Mutating a nanobody against a Psychrilyobacter DUF559 domain-containing protein

Target sequence: MEIINLKKAKLTKTKTKKNFTEEEKMIWNFIKDRKLYNVKFKKETEIGKYIFNFYSPEIEFGIEIDDSNHTKKYEKTREEYLDSIGVIGLRFTSSEIKNNLEETLNKIEAAVSGLKG

Starting nanobody: QVQLVESGGGPVEAGGSLRLSCAASGRTSSIHFMAWFRQAPGKEREFLSVLFKGGDSGSIADSVKGRFTMSRDPAKITVYLQMNGLKPEDTAVYYCAASSHLYLSNADGPESYGDWGQGTQVTVSS

Computed backbone of the complex, before any changes:
Amino acid sequence: MEIINLKKAKLTKTKTKKNFTEEEKMIWNFIKDRKLYNVKFKKETEIGKYIFNFYSPEIEFGIEIDDSNHTKKYEKTREEYLDSIGVIGLRFTSSEIKNNLEETLNKIEAAVSGLKG
Amino acid sequence: QVQLVESGGGPVEAGGSLRLSCAASGRTSSIHFMAWFRQAPGKEREFLSVLFKGGDSGSIADSVKGRFTMSRDPAKITVYLQMNGLKPEDTAVYYCAASSHLYLSNADGPESYGDWGQGTQVTVSS
Repeated sequence: MEIINLKKAKLTKTKTKKNFTEEEKMIWNFIKDRKLYNVKFKKETEIGKYIFNFYSPEIEFGIEIDDSNHTKKYEKTREEYLDSIGVIGLRFTSSEIKNNLEETLNKIEAAVSGLKG
Repeated sequence: QVQLVESGGGPVEAGGSLRLSCAASGRTSSIHFMAWFRQAPGKEREFLSVLFKGGDSGSIADSVKGRFTMSRDPAKITVYLQMNGLKPEDTAVYYCAASSHLYLSNADGPESYGDWGQGTQVTVSS
């Protein structure tokens, strides 16, 4: 068993992704270059055993774009792990972003605003 | 656990306004997200807004944007839903919900929230 600090996982590395989806580009265009409350986001960031499409170390907040249907057990395990390391995360499907972009961006903005303090 | 109690519902005429309140008690320090939902007769619960820990105002669903706003008193653990320009189709039971998890796999989904109030009825007459 690999021992991981249960309170906080190290930020391991930002991974480079060559081919972003249109939905990923829509989110990135909203948050890139500190455009949202002067908060820096990184792409494709590993946090412990999970990868966030976008992640801000400054506020410990991650955005996941994931279309998978997960079991209740999987979701509970993920929630417990993220709770243990203090990382807030929001998951969106590609459909939500494509069809409800304004609502998606509003949720991201509300989260960043609250966390920035 | 967390207990949530909604108040402020009731009958109102079309075009009118109501302000709903949701008071949280118990282990309130564990709350990371608070949300408003509503359920009209014969329909599924509809997401309206979510407020993040540390924030004073919440996001709002497109279906009620411009008419509804979610807020919090900075000094309180009470959240509000201000509803203006009410229409008969806004008739529903309004629920406050909370999640103690930091990760929301579906902020619009009721399953993301583990604590719920009993609801408050809003009835909008034409």

The site on the target spans a strand carrying I88 to R91 and the neighboring helices, including those bearing R78 to D83 and E102 to L115. The nanobody meets it with all three CDRs and part of its framework. Numbering is sequential along each chain, with no antibody scheme applied.

All structures and binding effects here are computed predictions, not experimental findings. Every mutation is in the nanobody, and each candidate is compared with its parent, the best design up to that point.

1. Is the A107R variant predicted to improve on the parent? Result: No, it is a large step backward. In CDR3, the small A107 rests against target K107, whereas the arginine variant has no reliable docking position. A long, positive side chain beside that lysine probably brings both crowding and repulsion. The starting design remains the parent.

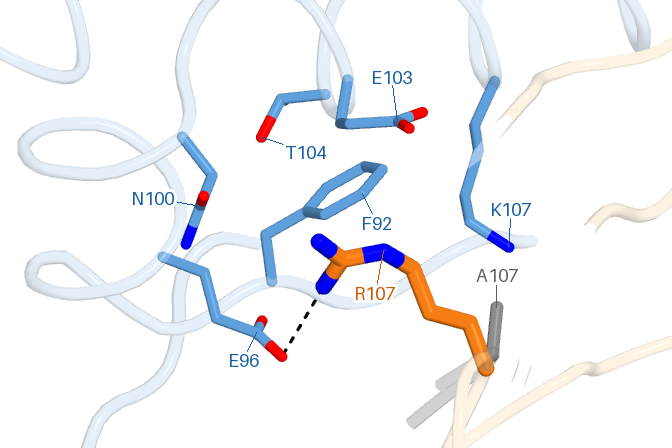
A107R near target E96, E103 and K107, with the old side chain in gray, the new one in orange and target residues in blue. These views use one predicted model apiece and draw its polar contacts as dashes; a bond that most other predictions lack is treated as absent in the text.

2. Is predicted binding impaired by F52Y+K53Q+N106H? Result: Not at all; it is enhanced. In CDR2, the nanobody's F52 lies against target L90, A110 and A111, while Y52 reaches target I88, G114 and L115, and the nanobody's F33 picks up L90. K53 only grazes target G114 and L115, and Q53 makes no lasting contact. In CDR3, the nanobody's N106 just brushes target E96, but H106 hydrogen-bonds to target E75 and R91. Wider coverage of the hydrophobic patch and the new polar contacts could both help, though no single mutation can be credited. This candidate becomes the parent.

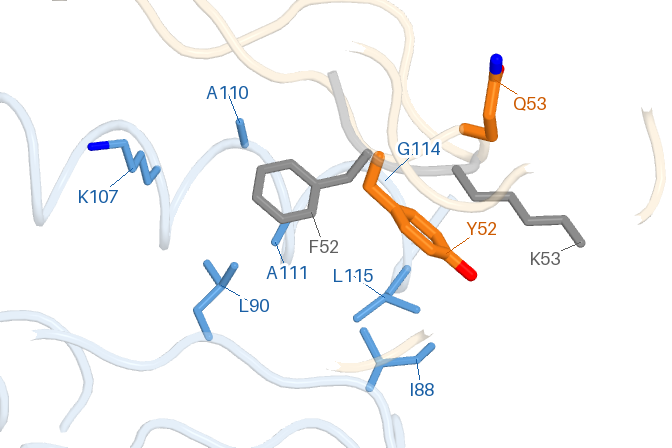
F52Y and K53Q with target I88, L90, A110, A111, G114 and L115.

3. For predicted binding, is Y103D an upgrade or a downgrade? Result: A steep downgrade. Y103 in CDR3 nestles among target F52, R78, L82, G89 and R91 and hydrogen-bonds to target E64 and R78. With aspartate, the complex cannot be modelled with confidence. The short acid presumably leaves this pocket unfilled and brings negative charge toward E64.

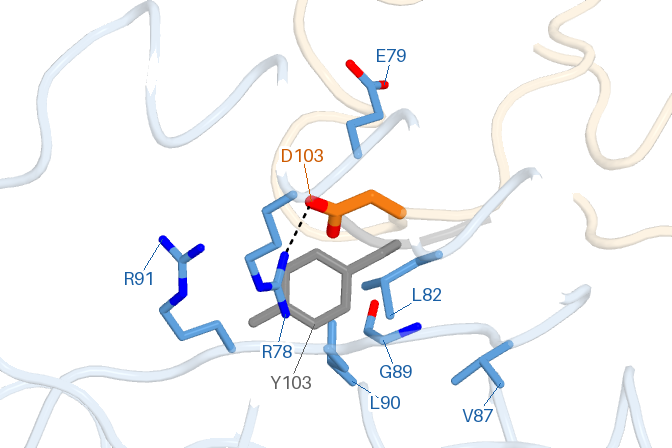
Y103D with target R78, L82, G89 and R91.

4. Is binding predicted to be better after G58A, or not? Result: Not. It is far worse. G58 in CDR2 has only slight contact with target N106 and A110, yet adding a methyl group leaves the binding mode uncertain. The contacts do not explain so large an effect. There may be no room for a side chain, or the loop may need a backbone shape that glycine adopts most easily.

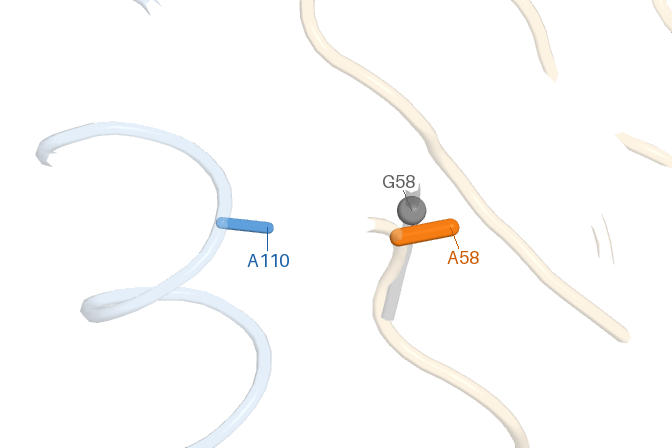
G58A beside target A110.

5. Is G54A+S105P+A107R expected to be affinity-enhancing or affinity-reducing? Result: Expected to be strongly reducing. In the parent, G54 in CDR2 skims target G114, S105 in CDR3 hydrogen-bonds to target E79 and through its backbone to R91, and A107 meets target K107. The variant finds no convincing fit. Proline lacks serine's hydroxyl and backbone NH, but A107R is damaging alone, so the other mutations cannot be judged here.

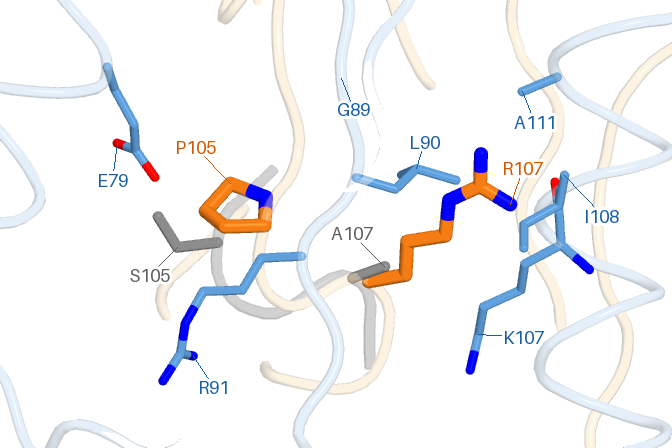
S105P and A107R laid onto the parent's pose, with target E79, R91 and K107.

6. Is the D108S variant predicted to bind worse than the parent? Result: No, they are comparable. D108 in CDR3 sits near the like charge of target E96. Serine removes that charge and hydrogen-bonds to target K107, while the nanobody's H106 loses its hydrogen bond to target E75. The gains and losses may cancel. The parent keeps D108.

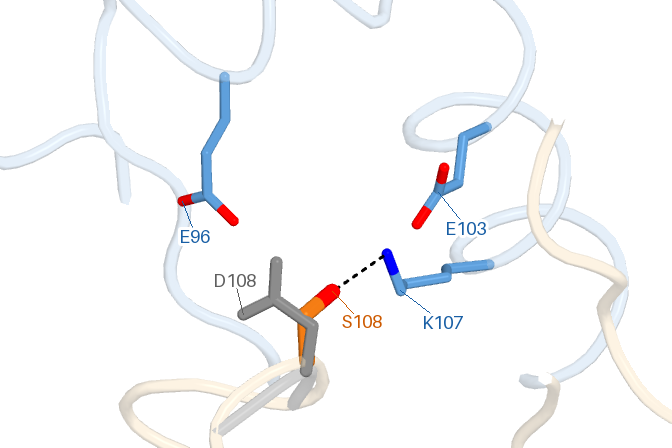
D108S with target E96, E103 and K107.

7. Is the L102P variant a predicted improvement over the parent? Result: No, it is a major setback. L102 in CDR3 lies against target D83, G86, V87 and I88, and its backbone hydrogen-bonds to D83 and to the backbone of target G89. No dependable complex emerges with proline, which cannot donate a backbone hydrogen bond and probably distorts the pairing with the target's strand.

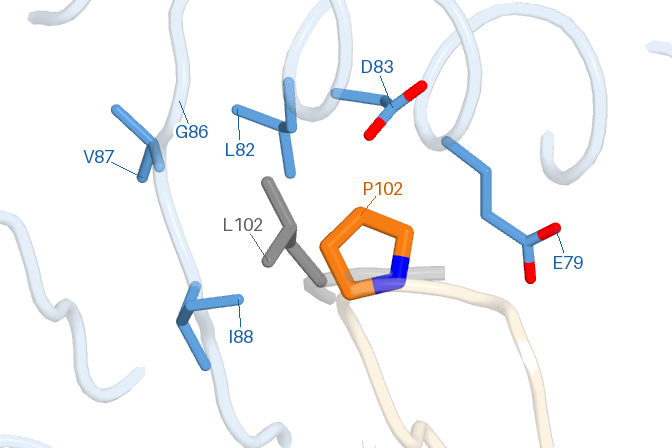
L102P with target D83, G86, V87 and I88.

8. Is binding predicted to be impaired by F33W+G54H+S59L? Result: Yes, severely impaired. F33 in CDR1 touches target L90, while in CDR2, G54 passes close to target G114 and S59 sits against target N106 and K107. The variant's placement is unresolved. Each replacement is bulkier, so crowding is plausible, but its source cannot be singled out.

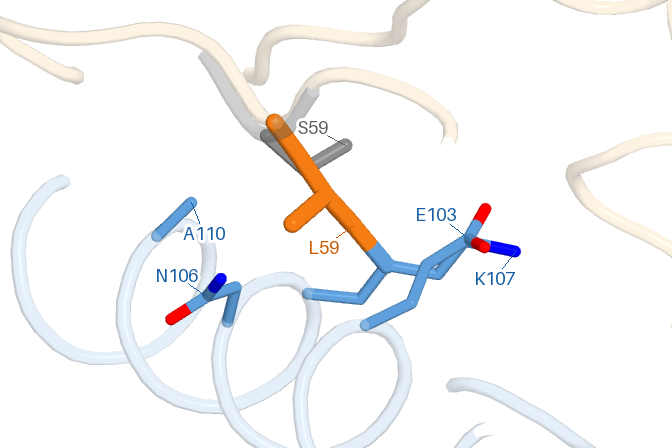
S59L with target E103, N106, K107 and A110.

9. In predicted binding, is Y52H+G54S+L102S an upgrade or a downgrade? Result: A large downgrade. The parent's Y52 covers target I88, G114 and L115, G54 grazes G114, and L102 lies along target D83 and G86 to I88. None of these contacts can be confirmed in the variant, whose docking is unreliable. A smaller, more polar ring may suit the hydrophobic patch poorly, though either serine could also be responsible.

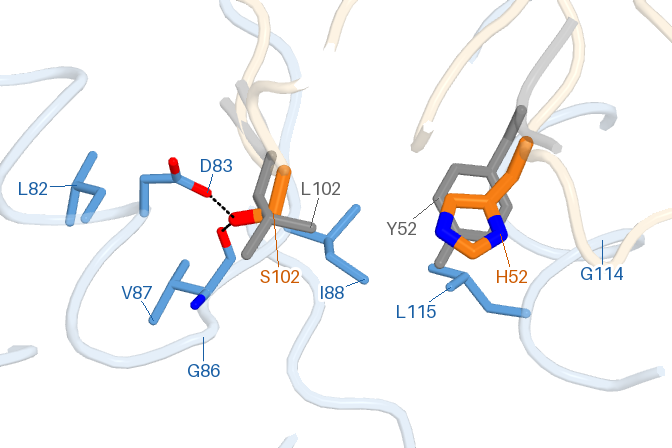
Y52H and L102S with target D83, V87, I88, G114 and L115.

10. Is predicted binding better after Y52I+H101N+S105D, or not? Result: Not. It is much worse, with no trustworthy bound arrangement. Isoleucine removes the ring that meets target I88, G114 and L115. H101 in CDR3 rests on target E79 and D83 and hydrogen-bonds to D83, which the shorter asparagine may not reproduce. Aspartate puts a negative charge where S105 hydrogen-bonds to the acidic E79. Any of these could contribute.

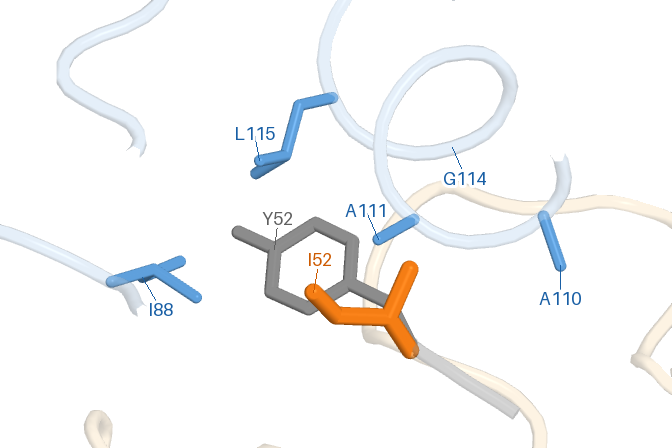
Y52I with target I88, A110, A111, G114 and L115.

11. Is Y103L expected to raise or lower affinity? Result: Expected to lower it sharply, and the variant has no well-defined position on the target. Leucine is hydrophobic, but it lacks the flat ring that fits among target F52, R78, L82 and R91 and the hydroxyl needed to reach target E64. Together with Y103D, this suggests that the pocket needs tyrosine's shape, its hydrogen bonding or both.

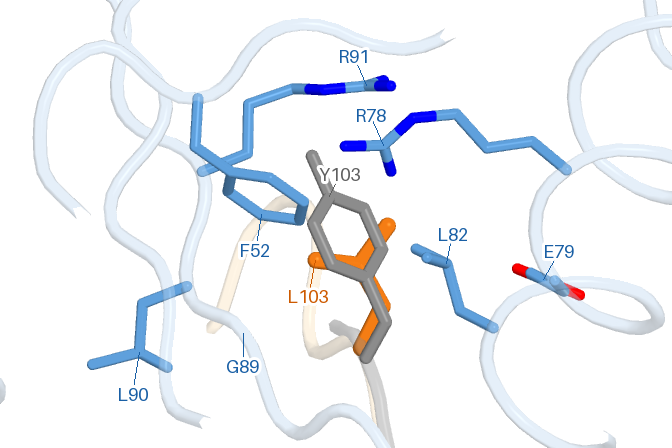
Y103L with target F52, R78, L82 and R91.

12. Is the L102G variant predicted to bind worse than the parent? Result: No, it binds better in the model. Glycine gives up leucine's packing against target D83, G86, V87 and I88 but keeps the backbone hydrogen bonds to D83 and G89. The nanobody's H106 also loses its hydrogen bond to target E75. These losses do not explain a gain, although glycine's flexibility may let the backbone settle more comfortably against the strand. This candidate becomes the parent.

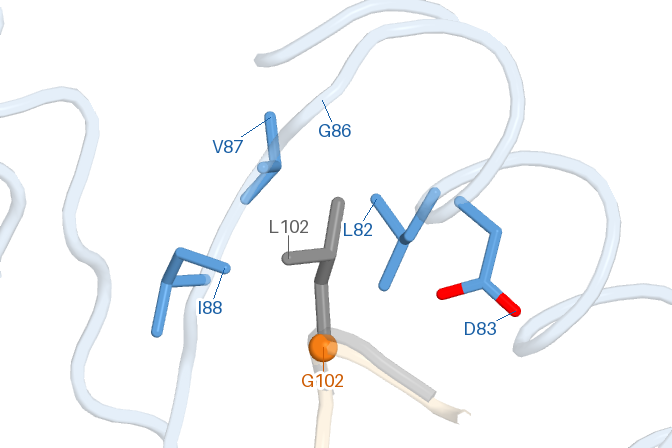
L102G with target D83, G86, V87 and I88.

13. Is the G54L+G58F+H106Y variant expected to improve on the parent? Result: No, it is a long step backward. In this parent, G54 only brushes target G114, G58 target N106 and A110, and H106 target E96. Enlarging all three leaves no credible docked structure. Since even alanine is poorly tolerated at 58, phenylalanine there is a likely cause, though it is not tested alone.

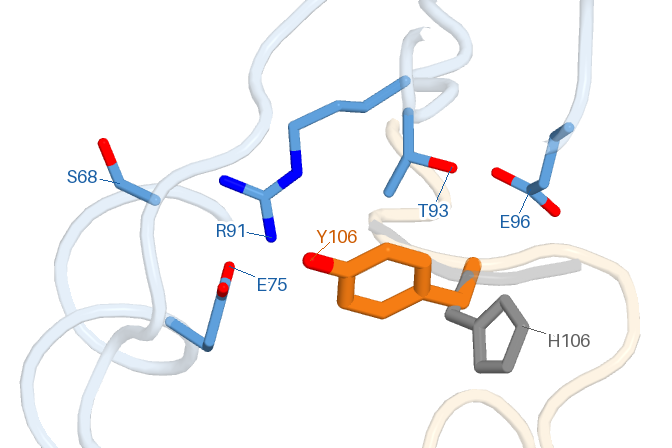
H106Y with target E75, R91 and E96.

14. Is modelled binding impaired by G102D? Result: Yes, heavily impaired. G102 holds target D83 and G89 through its backbone, and with aspartate the nanobody can no longer be placed confidently. Earlier parents accommodate leucine here, so size alone is an unlikely explanation. Repulsion from D83 fits better.

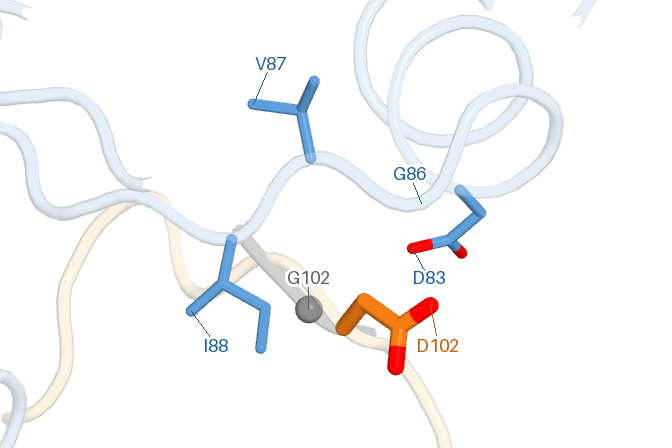
G102D with target D83, G86, V87 and I88.

15. Is G58P+Y103I+L104S a predicted upgrade or downgrade for binding? Result: A severe downgrade, with the bound geometry left in doubt. Proline stiffens CDR2 near target N106 and A110, and isoleucine removes Y103's ring and its hydrogen bond to target E64. L104 in CDR3 pairs its backbone with target G89 and R91 and leans on L90; serine could keep the pairing but offers little hydrophobic surface. Positions 58 and 103 are each sensitive alone, so the effect of L104S is unknown.

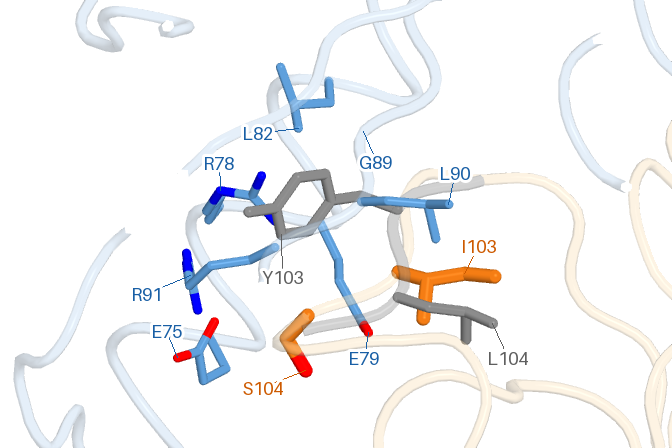
Y103I and L104S with target R78, L82, G89, L90 and R91.

16. Is binding expected to be better after Y52V+G55L+G58P, or not? Result: Not. It is far worse, and no clear binding mode appears. Valine is probably too short to span target I88, G114 and L115 as Y52 does. Leucine adds bulk where G55 skims target G114, and proline again replaces G58 near target A110. The effects of these CDR2 mutations cannot be separated.

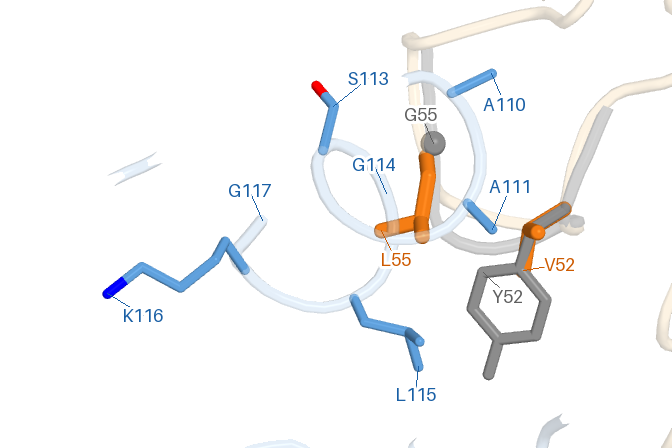
Y52V and G55L laid onto the parent's pose, with target A110, A111, G114 and L115.

The best design is candidate 12, which carries F52Y+K53Q+L102G+N106H. Its predicted binding is far better than that of the starting nanobody, and its modelled interface is moderately confident.

Final nanobody: QVQLVESGGGPVEAGGSLRLSCAASGRTSSIHFMAWFRQAPGKEREFLSVLYQGGDSGSIADSVKGRFTMSRDPAKITVYLQMNGLKPEDTAVYYCAASSHGYLSHADGPESYGDWGQGTQVTVSS

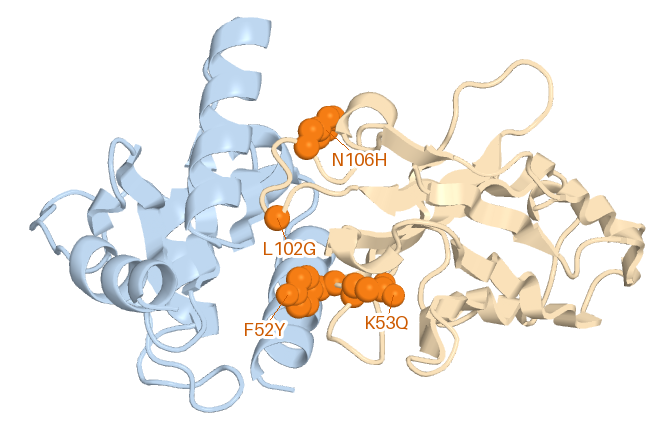
The whole final complex, with the target in pale blue, the nanobody in pale orange and side chains that differ from the start as orange spheres.

For this target, the predictions favor a CDR3 whose backbone pairs with target G89 and R91 through positions 102 and 104. Glycine does best among the residues tried at 102, with leucine workable. Tyrosine is favored at 103, filling the pocket by target R78 and L82 and hydrogen-bonding to E64. On either side, H101 hydrogen-bonds to target D83 and L104 covers target L90, though neither is tested alone.

The hydrophobic patch of target I88, L90 and L115 appears to suit aromatic side chains, supplied by the nanobody's F33 and Y52. Framework F47 meets target K107, and framework K65 forms a salt bridge with target E102. Position 108 accepts aspartate or serine near target K107, while glycine at 58 and alanine at 107 are best retained.

The predictions argue against proline or aspartate at 102, aspartate or leucine at 103, arginine at 107 and even a small side chain at 58. Replacing G54 or G55 also warrants caution, although those mutations appear only in combinations.